# Reading a nanobody interface, one mutant at a time

The target is a DUF503 domain-containing protein from Myxococcota.

Target sequence: MIQRFCFVKLRDDEVATRGELAELLHAQLTSAGADAVIGLPADDSAARWDLSIVITAASLEAWNALAMLPAMTGVFDELAARSEVVKAWTFDAIR

Starting nanobody, numbered sequentially along the chain: EVQLVESGGGLVQPGGSLRLSCAASGYISSIAVIGWYRQAPGKGREFVAAIDSGGSTFYADSVKGRFTISRDNSKNTVYLQMNSLRAEDTAVYYCAALRPDGVRPTYWGQGTQVTVSS

Backbone model:
Amino acid sequence: MIQRFCFVKLRDDEVATRGELAELLHAQLTSAGADAVIGLPADDSAARWDLSIVITAASLEAWNALAMLPAMTGVFDELAARSEVVKAWTFDAIR
Amino acid sequence: EVQLVESGGGLVQPGGSLRLSCAASGYISSIAVIGWYRQAPGKGREFVAAIDSGGSTFYADSVKGRFTISRDNSKNTVYLQMNSLRAEDTAVYYCAALRPDGVRPTYWGQGTQVTVSS
């Protein structure tokens, strides 16, 4: 089981509406076939980020296939355009 | 830095075949997935096919059964064999690569023209 973590710092003019963006991202990622959970900062430990995105895939191969789909690349193109920083990591999930 | 160079485009009749090549150079250990997108005049860029570092292949529905992607690791080159070509396959074909830490392809070639016409 693979977890793909993405952490986002939005441009300043996008921060006020990040809740709306989070709902849009969840809808778009779900429509593209991704199993995604979107988060907002819960406390100061997350304060340098505006959004978290966790995508679960059955394998690295499944994630690689998903990542190249136009629906997925389109979501992340638009996200990158609204963002100062997008960082991502891929982990093998341990139960 | 990774450089991608496409070759093999050209003019071909409907039903014909072409083989595209994408030669990768530079820090190629930073490529998780490499593949092909295409863009026809007046349209958006669309995904065609890709291969990952483990050798798994992925295809758009519109090309399944007609196109085959492969890789020669000794030459750091990815190939797209295009058979049974149709007029709708006419486009500029771009090689693109995704880093393991990337959220979208960040390395792109300059493109090679494929024209399917009588």

All structures and effects described here are computational predictions of the binding interface, not measurements.

## The middle of CDR3

Q: Does V103M improve predicted binding to the target?

A: Yes, greatly. In the binder's CDR3, Val103 rests against the target's Phe76 and Val86. Met103 keeps Phe76, leaves Val86 and reaches Arg4, Cys6, Trp63 and Ala88. Its long, flexible side chain probably fills a largely hydrophobic pocket between helix and strands. This mutant becomes the current lead.

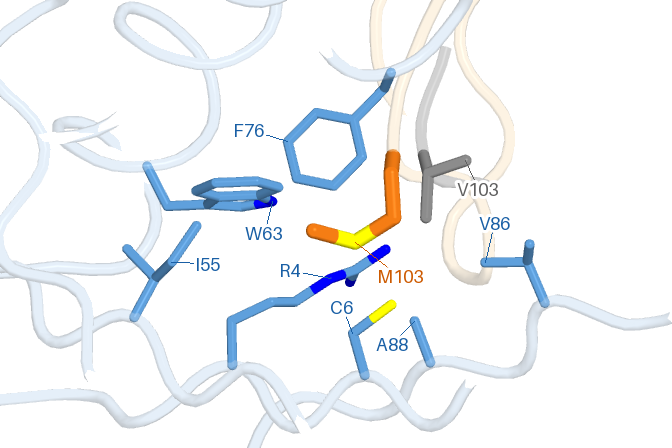
V103M near the target's Cys6, Trp63 and Phe76, with the old side chain gray, the new one orange and target residues blue. Here and below, any dashes link polar atoms that lie close in one sampled model; the description keeps to bonds found in a majority of the models.

Q: Does D101Q weaken or strengthen predicted binding?

A: It weakens it sharply. The binder's Asp101 only grazes the target's Arg4 and Ala88, while Gln101 makes a backbone hydrogen bond to Arg4. These contacts do not explain the drop, and the current lead stands.

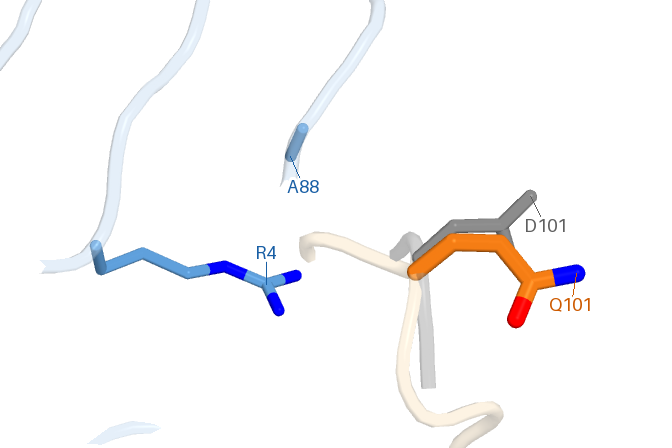
D101Q beside the target's Arg4 and Ala88.

## The CDR loops and the target's helices

Q: Would swapping the current lead for D52E + R104D improve our hit?

A: No, a major setback is predicted. In the lead, CDR2's Asp52 hydrogen-bonds to the target's Asn64, and binder Arg104 lies against target Phe76 and forms a salt bridge with Asp77. The mutant cannot be placed reliably. An acid facing Asp77 could repel it, though neither replacement is tested alone.

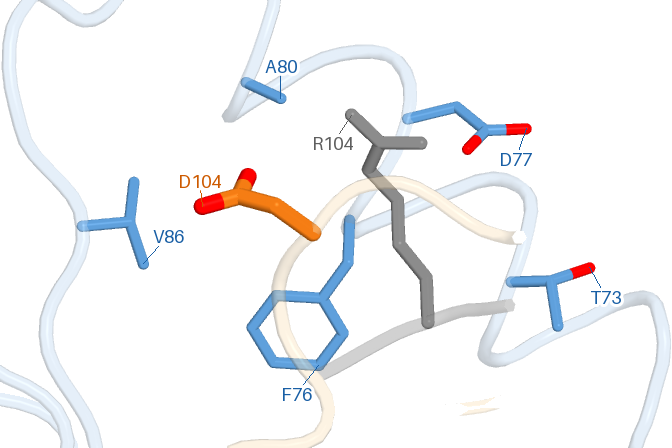
R104D, laid onto the earlier design's pose, near the target's Phe76 and Asp77.

Q: How would you describe the expected impact of R104P?

A: Strongly negative, most likely. No dependable binding arrangement emerges. Proline cannot offer the target's Asp77 a charge or hydrogen bond, and it may also distort CDR3.

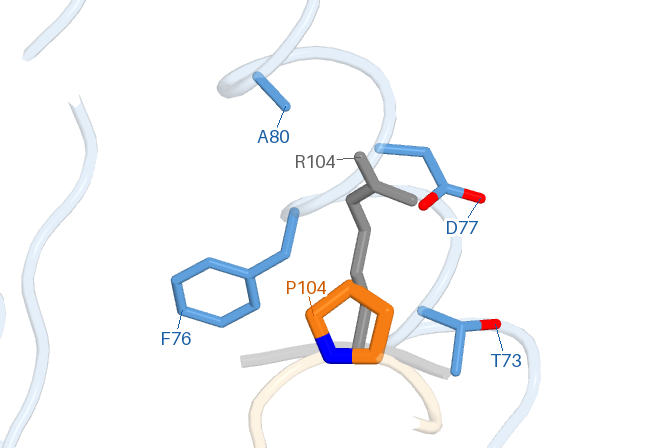
R104P near the target's Phe76 and Asp77.

Q: Does A50P + G102T improve modelled binding?

A: No, it makes it much worse. The lead's Ala50, in CDR2, touches target Met68, and its Gly102 backbone hydrogen-bonds to target Arg4. The mutant's position is uncertain. Either replacement could strain the backbone at a close contact.

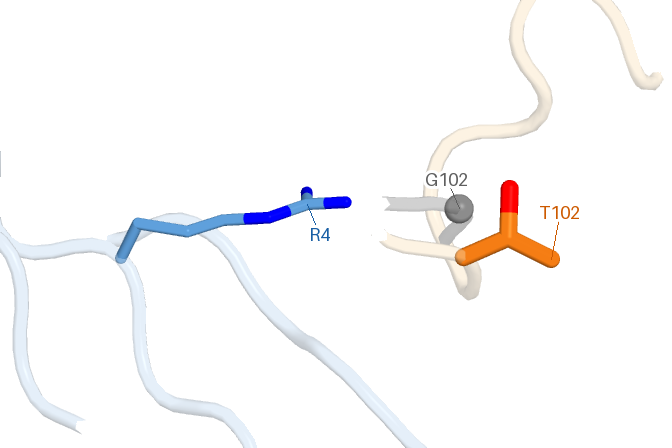
G102T beside the target's Arg4.

Q: Does V33H + S56H weaken or strengthen computed binding?

A: It weakens it severely. The lead's Val33, in CDR1, meets the target's Asn64 and Met68, while its Ser56, in CDR2, hydrogen-bonds to target Glu61. The histidine mutant finds no convincing fit, perhaps because rigid, polar rings crowd these sites.

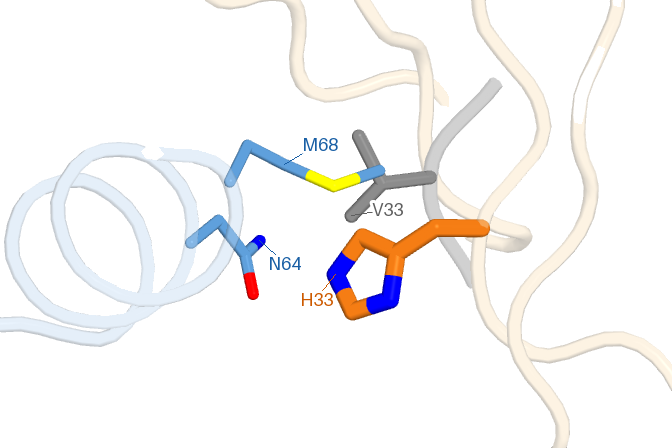
V33H beside the target's Asn64 and Met68.

Q: Would S56D + M103T be a better hit than the current lead?

A: No, it is modelled as a large setback, with no trustworthy complex. Binder Asp56 would put a negative charge beside target Glu61, and Thr103 is probably too short and polar for the pocket that methionine fills. Either could be responsible.

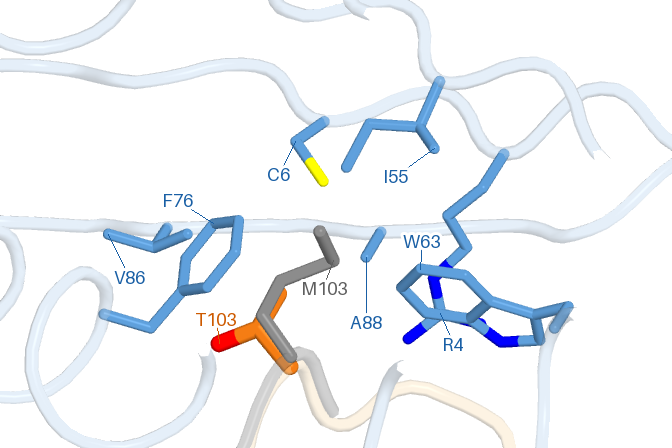
M103T among the target's Cys6, Trp63, Phe76 and Ala88.

Q: What impact on binding is expected from R99Y + M103V + P105L?

A: Very negative, most likely. Binder position 99 skims target Arg4 either way. Val103 retreats to the target's Phe76 and Val86, and Leu105 keeps proline's contact with Thr73 but loses Met68. The binder's Leu98 also leaves Met68, and its Ser56 loses the Glu61 hydrogen bond. Undoing the earlier methionine gain probably contributes.

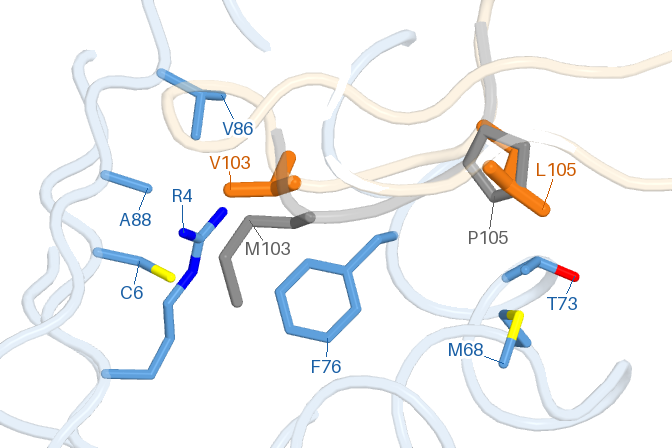
M103V + P105L near the target's Met68, Thr73 and Phe76.

## CDR2 opposite the target's Asn64

Q: Does D52G improve predicted binding?

A: No, it makes binding far worse. Binder Asp52 touches and hydrogen-bonds to target Asn64, whereas glycine merely brushes Glu61. The binder's Gly54 gains a backbone hydrogen bond to Glu61, which apparently cannot compensate. A polar partner for Asn64 seems to matter.

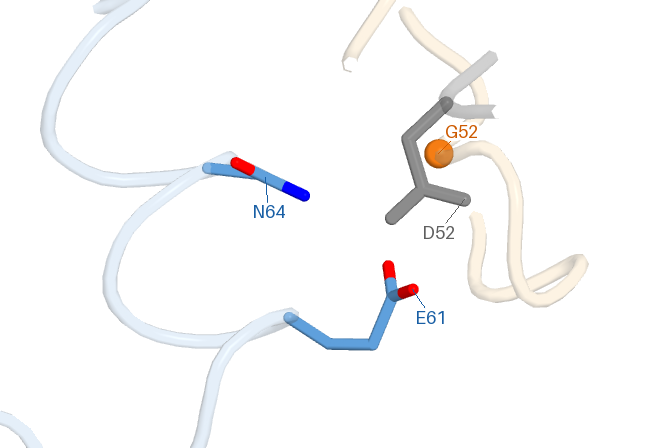
D52G near the target's Glu61 and Asn64.

Q: Does D52E + L98K + P100L weaken or strengthen modelled binding?

A: Neither; it is about steady, so the current lead stays. Binder Glu52 preserves the Asn64 hydrogen bond but nears the target's like-charged Glu61. Lys98 keeps leucine's contact with target Met68 and adds Ala67, but approaches positive Arg4. Leu100 retains proline's backbone bond to Arg4, and binder Arg104 gains a hydrogen bond to the target's Phe76 backbone. Gains and repulsions may cancel.

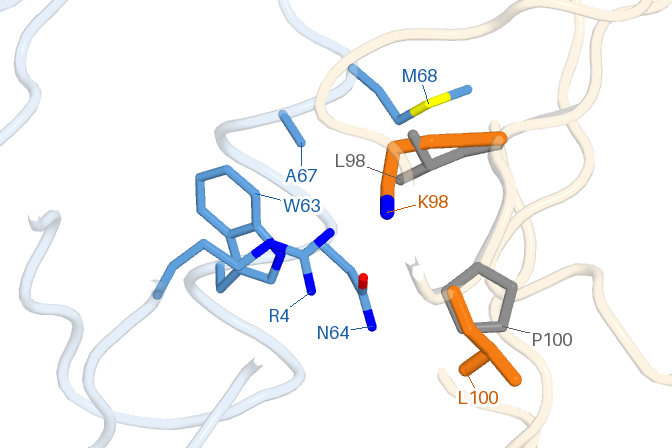
L98K + P100L near the target's Arg4, Ala67 and Met68.

Q: Would moving to D52W + G102F improve our hit?

A: No, the prediction is a heavy setback, with no settled placement. Large aromatics replace the binder's small residues facing target Asn64 and Arg4, and may not fit at either site.

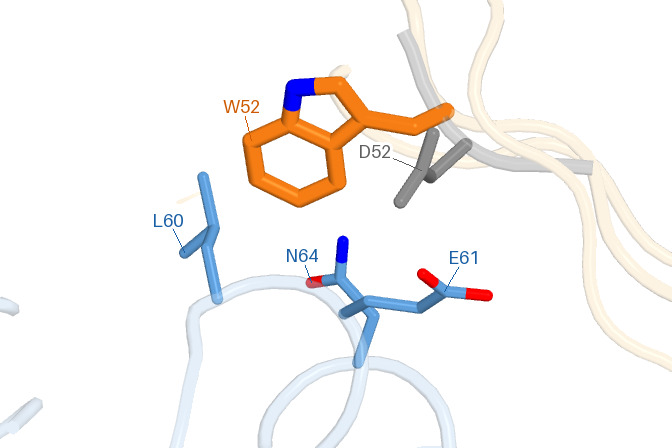
D52W beside the target's Leu60, Glu61 and Asn64.

## Across the target's strands and Met68 loop

Q: How would you describe the predicted impact of V33M + P100Q + R104N?

A: Positive, most likely. Binder Met33 meets target Asn64 and Met68 as valine does, and Gln100 keeps the backbone bond to Arg4. Asn104 stays against Phe76 and trades the Asp77 salt bridge for a hydrogen bond, so a positive charge appears unnecessary there.

Elsewhere, the binder's framework Phe47 reaches target Leu69, and binder Asp101 meets target Lys87, which the like-charged Arg99 also approaches. Binder Asp52 lies less snugly against Asn64, and Ser56 loses its Glu61 hydrogen bond. No single replacement can be credited, and all three enter the current lead.

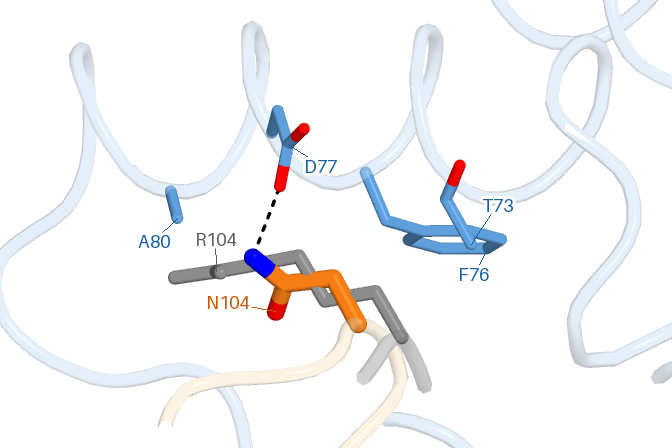
R104N beside the target's Phe76 and Asp77.

Q: Does Q100K + D101Q improve computed binding?

A: Yes. Binder Lys100 keeps the backbone bond to target Arg4. Gln101 gives up aspartate's salt bridge with Lys87, yet still touches it and retains a backbone-to-backbone hydrogen bond with Ala88. Binder Met103 adds target Val86, and Arg99 no longer sits close to Lys87, which may ease repulsion.

Both replacements join the current lead. D101Q alone fared badly in an earlier design, so its effect seems to depend on its neighbours.

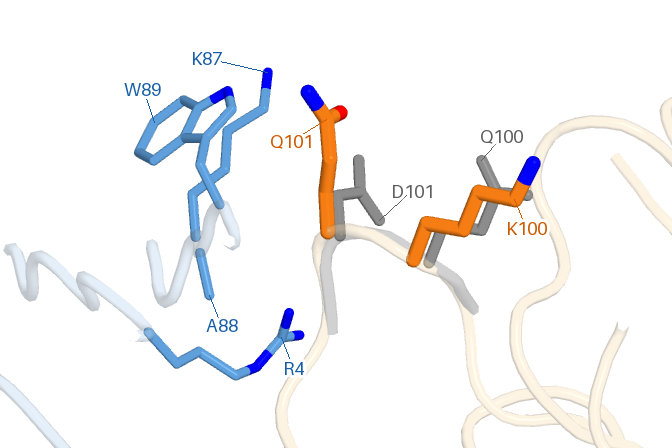
Q100K + D101Q near the target's Arg4, Lys87 and Ala88.

Q: Does L98E weaken or strengthen predicted binding?

A: It weakens it greatly, leaving no reliable complex. Binder Leu98 lies against the target's hydrophobic Met68, where a carboxylate is probably costly to bury. Lysine, tolerated in an earlier combination, has a longer hydrocarbon stem that may preserve this contact.

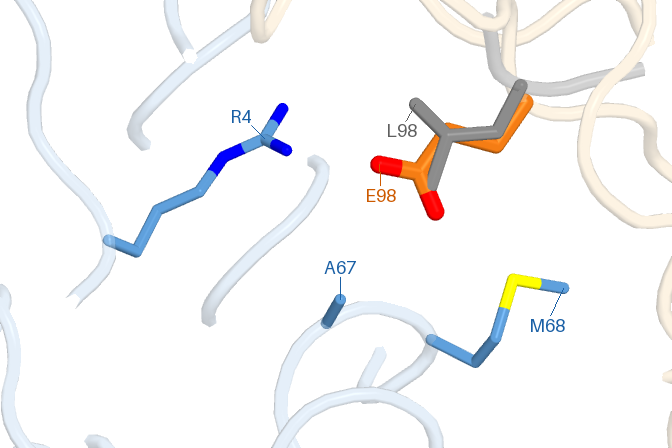
L98E near the target's Arg4, Ala67 and Met68.

Q: Would swapping the current lead for F58L + K100R + M103Q improve our hit?

A: No, a large setback is expected, and the mutant's placement is doubtful. Leucine removes the CDR2 ring that covers target Glu61, Asn64 and Ala65, while Gln103 brings a polar amide to methionine's pocket. Arg100 could in principle keep the backbone bond to target Arg4, but the effects cannot be separated.

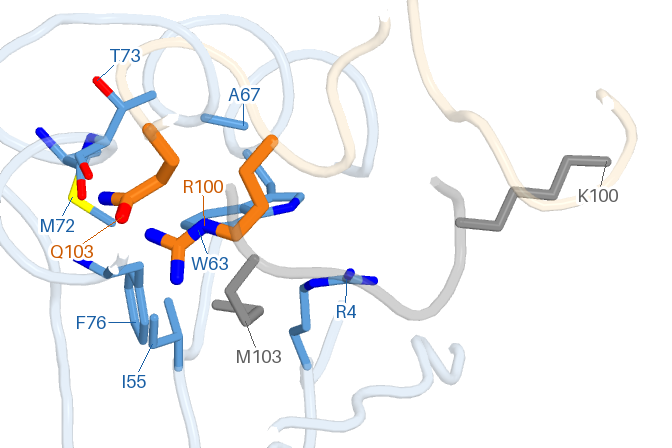
K100R + M103Q, laid onto the earlier design's pose, near the target's Arg4, Trp63 and Phe76.

Q: What is the modelled impact of R99Y?

A: Strongly negative, most likely. Binder Arg99 only grazes the target's Arg4 and Val86, and tyrosine grazes just Arg4. Such faint contacts do not account for the loss.

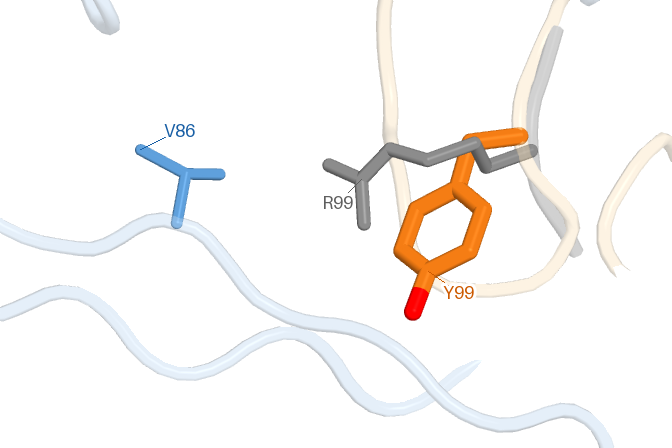
R99Y near the target's Val86.

Q: Does M33V improve predicted binding?

A: No, it is roughly neutral, and the current lead keeps methionine. Both binder residues touch target Asn64 and Met68, and with valine, binder Asp52 again nestles against Asn64. This suggests the earlier three-replacement gain owed little to position 33.

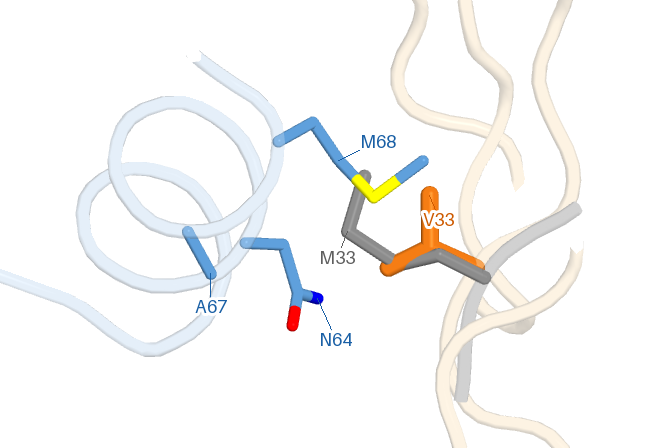
M33V beside the target's Asn64, Ala67 and Met68.

## What the target wants

The best design carries V33M + P100K + D101Q + V103M + R104N. It is predicted to bind far better than the start, with a confidently modelled interface.

Final sequence: EVQLVESGGGLVQPGGSLRLSCAASGYISSIAMIGWYRQAPGKGREFVAAIDSGGSTFYADSVKGRFTISRDNSKNTVYLQMNSLRAEDTAVYYCAALRKQGMNPTYWGQGTQVTVSS

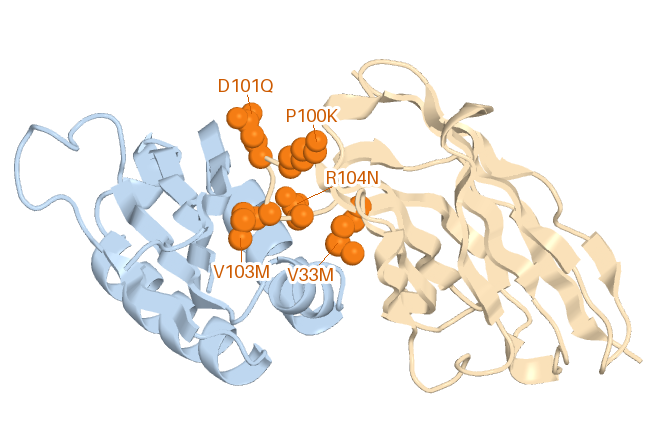
The final complex, with the target pale blue, the binder pale orange and side chains that differ from the start as orange spheres.

The predictions favor a long hydrophobic side chain at binder position 103, where methionine reaches the target's Cys6, Trp63 and Phe76. They also favor a largely nonpolar cradle for target Met68, built from the binder's Tyr37, Phe47, Ala50, Leu98, Pro105 and either valine or methionine at 33. Binder Phe58 covers the neighbouring helix.

Among polar contacts, they favor an acidic hydrogen-bond partner at binder position 52 for target Asn64, and a donor such as asparagine or arginine at 104 for target Asp77. Binder positions 100 to 102 hold the target's Arg4 and Ala88 through backbone bonds. Position 100 accepts varied side chains, 101 depends on context, and 102 is safest left as glycine.

The predictions argue against Gly52, Glu98, Tyr99 and Pro104 in the binder, and against returning to Val103. Less certainly, since these come only in combinations, they discourage polar residues at 103, acids at 56 or 104, and bulky rings at 33, 52, 56 or 102.